# Mutating a minibinder against a phosphopantetheinyl transferase domain

The starting design was a 63-residue minibinder with an N-terminal loop followed by three helices, and it had no reliably modelled position on its target. That target was a 4'-phosphopantetheinyl transferase domain-containing protein from Porphyromonadaceae, of which the sequence here may be a single domain.

Target sequence: MILEHIEGLPLGVALCLSHFPPVPRSERRSVEQRAVELILSELLGESTPRRGYDPLGRPILLDYPDRSLSISHTEGHAAVLLTPSPDGTPGVDIETYRPQLYEVASRYLHPDEWERVLATSPLTELQLRSLLWSAKETAYKVFNPPGASLLSFTAMELRPAELILAYPQGGTQLRLGYQLRPDYLFTYGVHS

Starting binder sequence: GVNPRGDPDDPFMLLYLLAKELARSMSEADFREQMRAEAERLLPDPAEQAEMLEIADEVWAER

The two are predicted to dock like this:
């Protein structure tokens, strides 16, 4: 496994990726969990940090109550975002590009949102759908909205490395970082 | 998240995306019943059905 520290985060905030070869489906889950453990050991300086879950199902570090984390993994990639806190709520999402996102678009995209973002974006449609899906998954992790729908969020502004999502029901918004790579993408954010 | 394949016609990927949405919008009992029904409809092999239900359990835990 190869570890990659992502630069440009605020002081005390760390984002680390792990990259690993494809494995048979029966091994995928265990490899992904080992990838997450390796990232946590790197970030915390100890082997096998103890994990639990809060009442909302979010992962927590049992021995680090002053830290908050978000975890995501996909085929060949894992991501961990770690923030000092309790003042910040982190979210991270890592995805491969999935053509199936065309078939489920009504579950995460408003029609007027899609028309507006498509008209103003240089990205391919698959890149843009994948980015908006991932960004809304990240926002879901941050806000845990009532009714639990990705339609709770609306893309307001897309920049080369940054996306603004509105969360009208919560009276706020989230500024997300993102990167589009050839075979995968990731989105991340922290909300205070 | 679990991502079983990148194939555009892969029913595992469709079921995974569906599980993500359903886990947010229904009770655990309704979610498990719905995912069992969808896996039986889309995956003819009982071993694949069982694998999809394990994926659904992970999606529920991480919702």
């Amino acid at each position: 496994m190869i570890l990659e520290h992502i630069e440009g985060l605020p002081l005390g905030v760390a984002l680390c990726l792990s990259h690993f070869p494809p494995v048979p489906r029966s091994e995928r889950r265990s490899v992904e969990q080992r990838a997450v453990e390796l990232i946590l050991s790197e970030l915390l300086g100890e082997s096998t940090p103890r994990r639990g879950y809060d009442p909302l199902g979010r992962p927590i570090l049992l021995d680090y109550p002053d830290r908050s984390l978000s975890i995501s993994h996909t085929e060949g990639h894992a991501a961990v975002l770690l923030t000092p806190s309790p003042d910040g709520t982190p979210g991270v999402d890592i995805e491969t590009y999935r053509p199936q996102l065309y078939e489920v678009a009504s579950r995460y995209l408003h029609p007027d949102e899609w028309e507006r973002v498509l008209a103003t974006s240089p990205l391919t449609e698959l890149q843009l759908r994948s980015l908006l899906w991932s960004a809304k998954e990240t926002a879901y992790k941050v806000f845990n909205p009532p009714g639990a729908s990705l339609l709770s969020f609306t893309a307001m502004e897309l920049r080369p490395a940054e996306l603004i999502l509105a969360y009208p029901q919560g009276g706020t918004q989230l500024r997300l970082g993102y990167q589009l790579r050839p075979d995968y993408l990731f989105t991340y954010g922290v909300h205070s | 998240g679990v991502n079983p394949r990148g194939d555009p016609d892969d029913p595992f990927m469709l079921l995974y995306l569906l599980a993500k949405e359903l886990a947010r919008s229904m009770s655990e009992a309704d979610f498990r019943e719905q995912m069992r029904a969808e896996a039986e409809r889309l995956l003819p092999d009982p071993a694949e059905q069982a694998e999809m239900l394990e994926i659904a359990d992970e999606v529920w835990a991480e919702r």

All structures and binding effects here were computed, and only experiments could confirm them. Each variant added mutations to the best binder so far, called the incumbent, and was compared with it.

## Helix 3 and the N-terminal loop

E58N, in helix 3, ranked better than the starting design. The binder now settled into a defined pose, with N58 against the target's R29. Removing a negative charge beside an arginine is not an obvious gain, and with no reliable earlier pose to compare, the reason remained unclear. This variant became the incumbent.

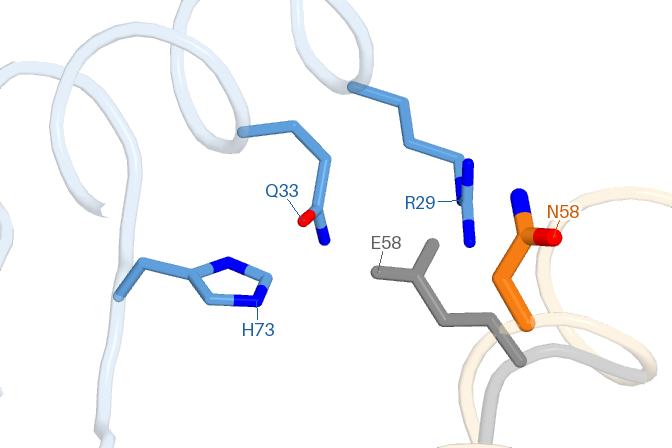
E58N near the target's R29, Q33 and H73, with the old side chain in gray, the new one in orange and target residues in blue. In every panel, a dashed line is a polar contact in that particular model; the text follows the consensus of the predictions, so the two can differ.

P4E, in the N-terminal loop, was predicted to be severely damaging. P4 had rested on the target's P99 and L126, whereas the variant could not be placed with confidence. Proline offers a nonpolar ring and restricts the backbone, and a flexible, charged glutamate probably supplied neither service.

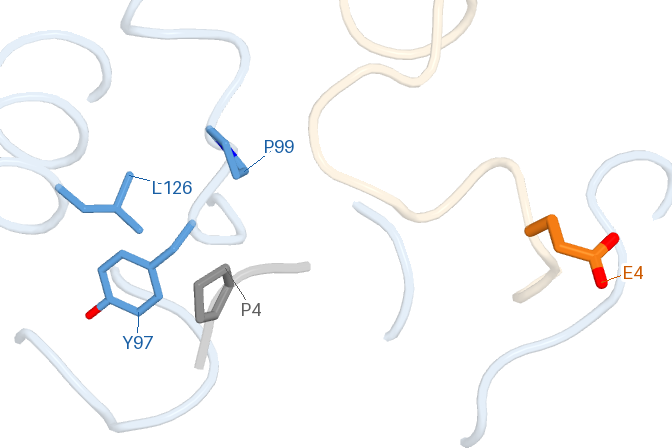
P4E laid onto the earlier design's pose, with the target's Y97, P99 and L126.

Further along the loop, P8W ranked far worse. P8 had lain against the target's P99 while its backbone hydrogen-bonded to the target's Q100. With tryptophan there was no dependable pose, perhaps because so large a ring could not fit where the backbone approached the target closely.

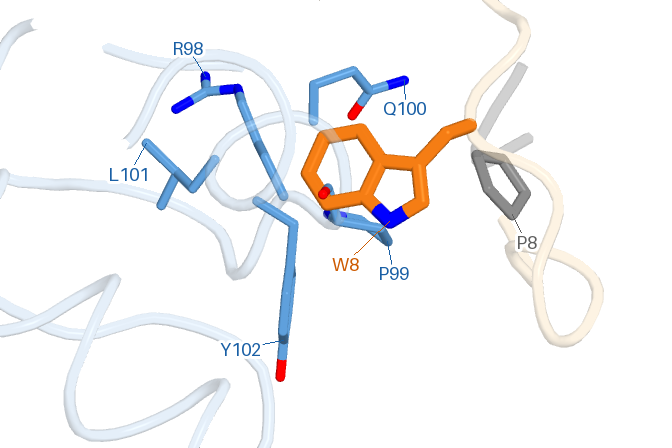
P8W laid onto the earlier design's pose, beside target residues R98 to Y102.

## Along helix 1

F12K was expected to reduce affinity sharply. F12 had leaned on the target's R25, and the lysine variant lost its defined placement. An aromatic face can pair well with arginine, so replacing it with a second positive charge plausibly turned an attraction into a repulsion.

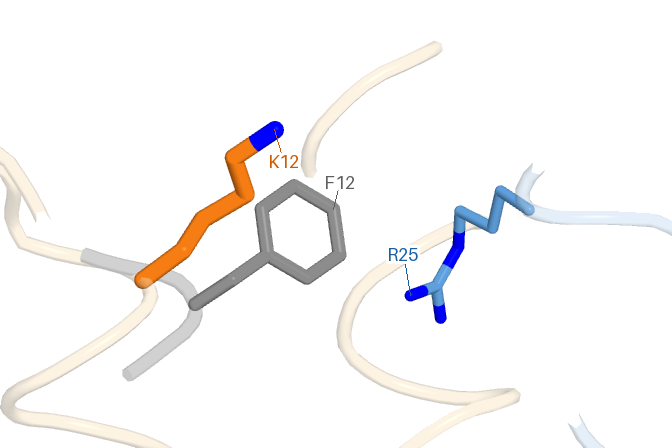
F12K beside the target's R25.

L14H and R24L together were predicted to diminish binding greatly. L14 had contacted the target's Q100 and E103, while R24 had formed a salt bridge with the target's E137 and lain against its Y140, A148 and L150. No reliable pose survived. Leucine cannot make that salt bridge, and histidine is more polar than the leucine it replaced, so either mutation could have been responsible.

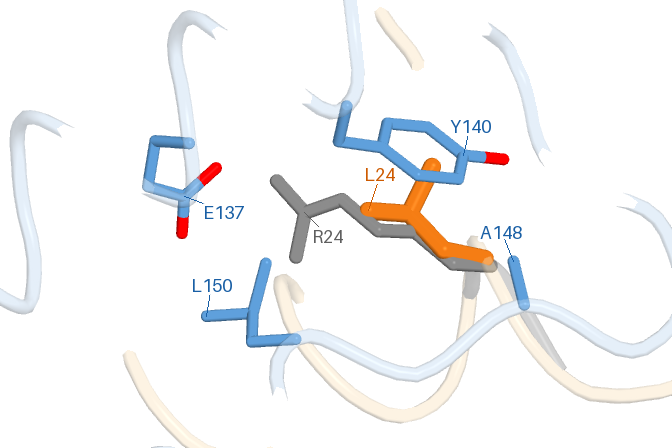
R24L laid onto the earlier design's pose, with the target's E137, Y140, A148 and L150.

The pair L18G and L22M ranked far below the incumbent. L18 had covered the target's V104 and R107, L22 had only grazed that arginine, and the variant's position was uncertain. Glycine removes the side chain and tends to destabilize a helix, which made L18G a reasonable suspect, though it was not tested alone.

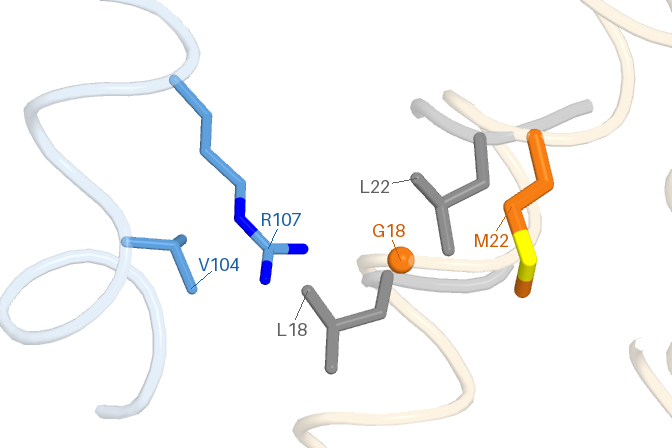
L18G and L22M with the target's V104 and R107.

L22I by itself was predicted to be highly damaging. Although L22 had hardly reached the target's R107, exchanging it for its isomer left no trustworthy pose. Isoleucine branches closer to the backbone and may have suited the helix less well, but the target contact did not explain so large an effect.

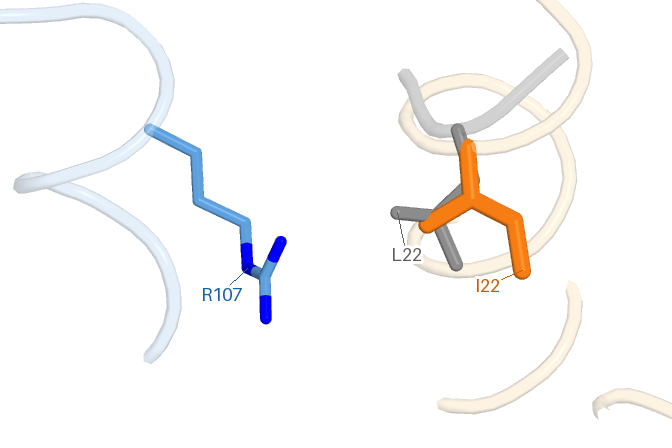
L22I near the target's R107.

## Around the target's R25 and R107

E51Q, in helix 3, was predicted to be tolerated, ranking about level with the incumbent. E51 had both lain against the target's R25 and formed a salt bridge with it. Q51 kept the packing without the charge, and the binder's D10 gained a salt bridge to the same arginine, which may have compensated. The mutation was not retained.

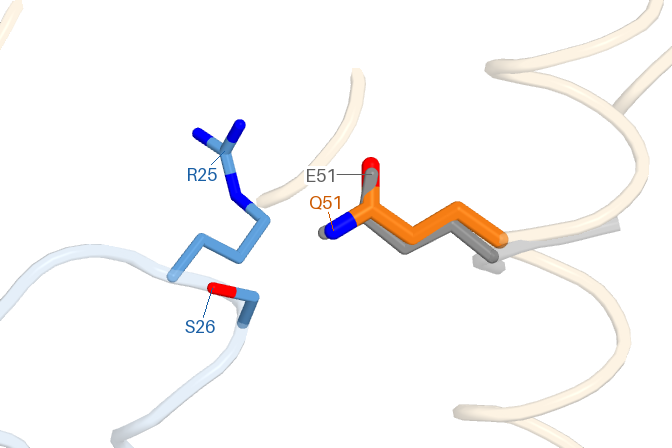
E51Q with the target's R25 and S26.

Combining V2A in the loop with I55V in helix 3 was expected to reduce affinity substantially. V2 had touched the target's Y97 and Q127, and I55 had touched the target's R25. Both mutations trimmed nonpolar side chains, and the binder no longer docked convincingly. Lost packing was a likely cause, but it could not be assigned to either site.

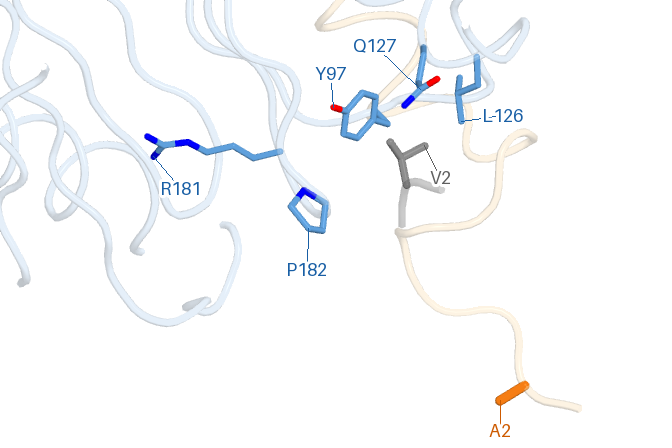
V2A laid onto the earlier design's pose, with target residues including Y97, Q127 and P182.

Back in helix 1, L22E ranked much worse. A glutamate might have paired with the target's R107, which L22 had brushed, yet the model found no dependable pose. A nearby opposite charge was thus no guarantee of a gain, and the position may have needed nonpolar character.

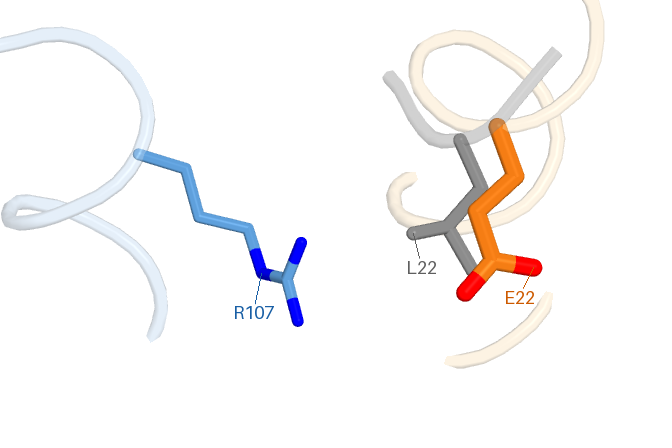
L22E near the target's R107.

L22F was predicted to boost binding. Like leucine, F22 only skimmed the target's R107, but elsewhere the binder's Y16 gained contact with the target's R98. The benefit may have been indirect, through the way helix 1 was seated. Hydrophobicity alone could not account for it, given the isoleucine result. L22F joined E58N in the incumbent.

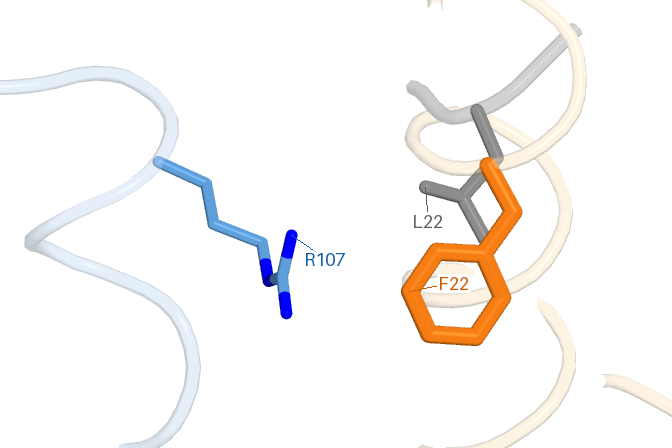
L22F near the target's R107.

## The chain ends and the middle of helix 1

V2Y with E62A was predicted to diminish binding severely. V2 had met the target's Y97 and Q127. At the other end of the binder, E62 had made a salt bridge with the target's R29 and hydrogen bonds to its Q33 and H73. The variant had no well-defined pose. Alanine could not supply those polar interactions and tyrosine may have been too bulky, but their effects were not separated.

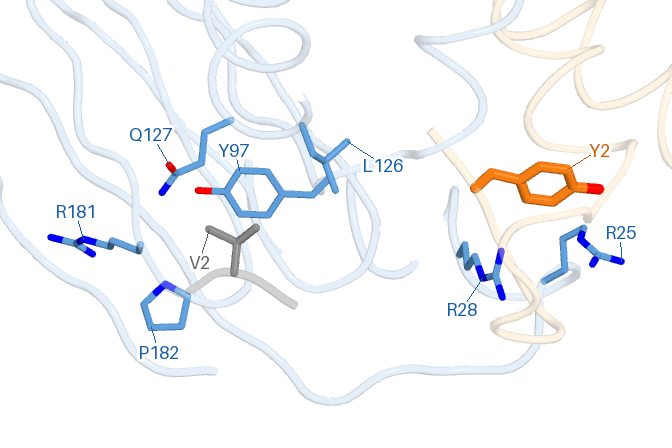
V2Y laid onto the earlier design's pose, with target residues including Y97, Q127 and P182.

P4T and L17F, made together, ranked far worse. P4 had sat on the target's P99 and L126, and L17 had nestled among the target's R98, Q100, L101 and W133. The variant could not be positioned reliably. Phenylalanine may have crowded that site, while the loss of proline, as in P4E, may have loosened the loop.

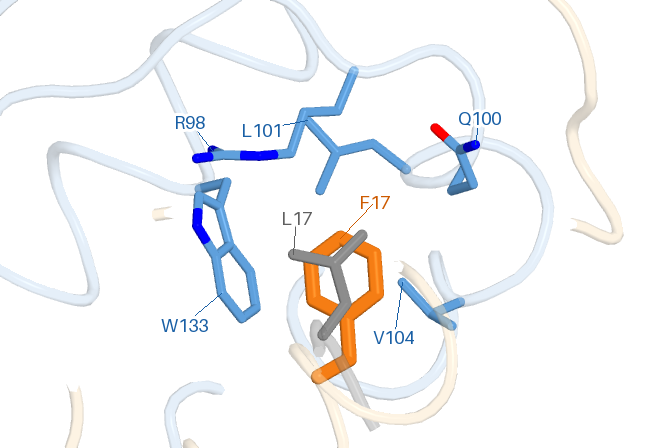
L17F among the target's R98, Q100, L101, V104 and W133.

M13S with E21L was expected to enhance affinity greatly. M13 had simply lain against the target's R98 and Q100, whereas S13 hydrogen-bonded to both and stayed packed against Q100. E21 had touched only the target's R107, while L21 also reached its V104 and W133. A small hydroxyl seemed to suit the polar site and a leucine the largely nonpolar one, although neither mutation was tested alone.

The binder's loop contacts shifted too. V2 gained the target's P182, P4 exchanged the target's P99 for Y97, and N3 lost its hydrogen bonds to the target's P182 and D183. Both mutations were carried into the new incumbent.

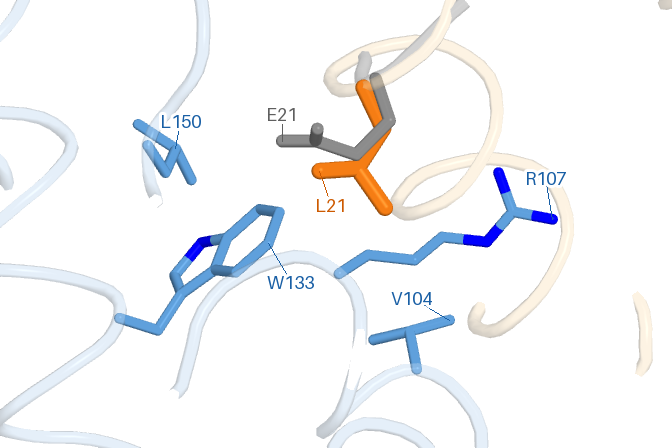
E21L with the target's V104, R107, W133 and L150.

## Helix 2

F31Y ranked about the same as the incumbent. Neither aromatic residue made a lasting contact with the target, so the added hydroxyl had no evident partner there. The binder's P4 lost contact with the target's L126 at no apparent cost, and the incumbent stayed.

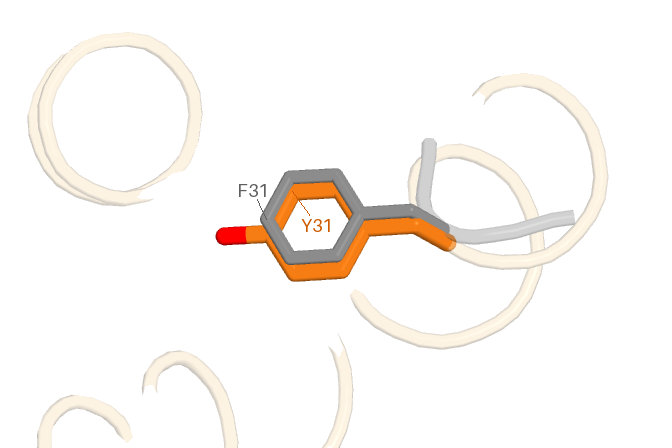
F31Y, with no target residue close enough to be drawn.

The charge reversal E28K was predicted to be tolerated, with no real gain or loss. Neither side chain engaged the target consistently, which probably explained the indifference. In the binder's loop, V2 let go of the target's P182 and P4 of the target's Y97. E28K was not kept.

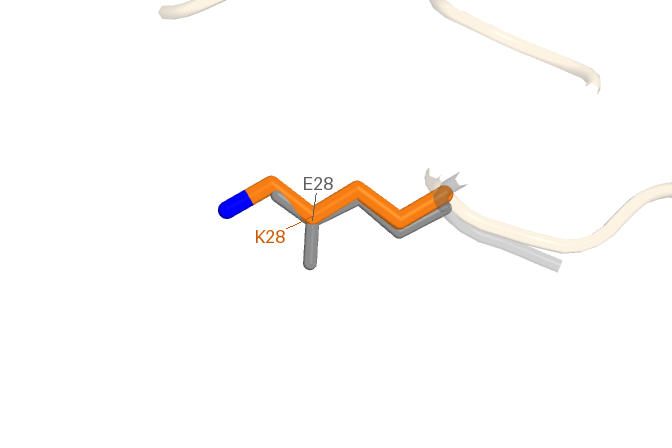
E28K, with no target residue near enough to be shown.

## Beside the target's Q100

L14F with I55V was predicted to diminish binding. F14 contacted the target's Q100 and E103 just as L14 had, but V55 no longer held the contact that I55 had made with the target's R25. The binder's D10 also lost its backbone hydrogen bond to the target's Q100. In the loop, V2 left the target's P182, P4 moved from the target's Y97 back to P99, and N3 regained its hydrogen bonds to the target's P182 and D183.

Both variants containing I55V had now fared worse, suggesting that valine was too short, but each carried another mutation that could have been the cause.

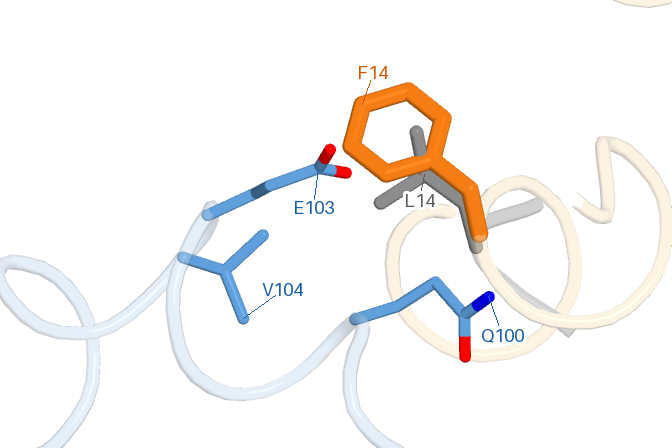
L14F with the target's Q100, E103 and V104.

P8V in the loop and S25V in helix 1 left the ranking essentially unchanged. Like proline, V8 rested on the target's P99 and made a backbone hydrogen bond to its Q100. Set beside P8W, made in an earlier incumbent, this suggested that compact size mattered more than proline itself. The binder's V25 touched the target's S149, where serine had made no lasting contact, while V2 lost the target's P182 and P4 lost the target's Y97 and L126. Neither mutation was adopted.

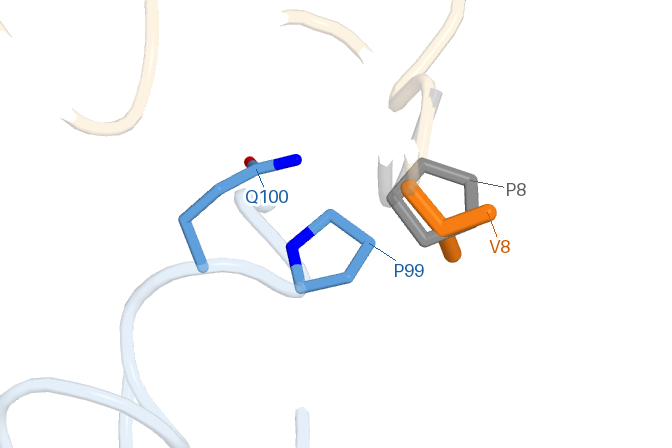
P8V with the target's P99 and Q100.

## The whole interface

The best design overall carried M13S, E21L, L22F and E58N. It ranked far better than the starting design and had a confidently predicted interface.

Final binder sequence: GVNPRGDPDDPFSLLYLLAKLFARSMSEADFREQMRAEAERLLPDPAEQAEMLEIADNVWAER

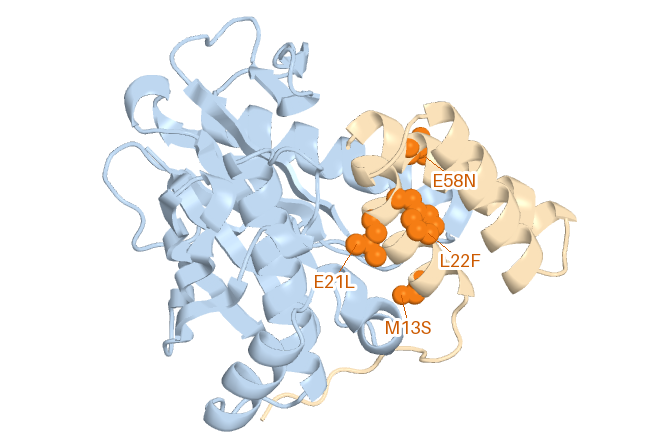
The final complex, with the target in pale blue, the binder in pale orange and the side chains that differ from the start as orange spheres.

The predictions favored a binder with helix 1 at the center of the interface. Its L17 and L21 supplied aliphatic packing around the target's L101, V104 and W133, and the small, polar S13 hydrogen-bonded to the target's R98 and Q100, with L14 alongside. The binder's aromatic F12 and Y16 met the target's R25 and R98, while the positive K20 and R24 paired with the target's E137. Much of this evidence came from contacts and paired mutations, so individual contributions remained uncertain.

On the flanks, the models favored proline at binder position 4 and a compact residue at 8, with the backbone of D7, P8 and D10 hydrogen-bonding to the target's Q100. Helix 3 offered I55 and E51 to the target's R25, though the charge at 51 appeared dispensable. It also placed a neutral N58 on the target's R29 and an acidic E62 among the target's R29, Q33 and H73. Phenylalanine was preferred at binder position 22 despite little direct contact, and the mutations tried in helix 2 made little difference.

The clearest things to avoid, by these predictions, were glutamate at binder position 4, tryptophan at 8, lysine at 12, and isoleucine or glutamate at 22. Paired mutations also suggested caution about shrinking L18 or I55, enlarging L17, replacing V2 or L14, and removing the charge from R24 or E62.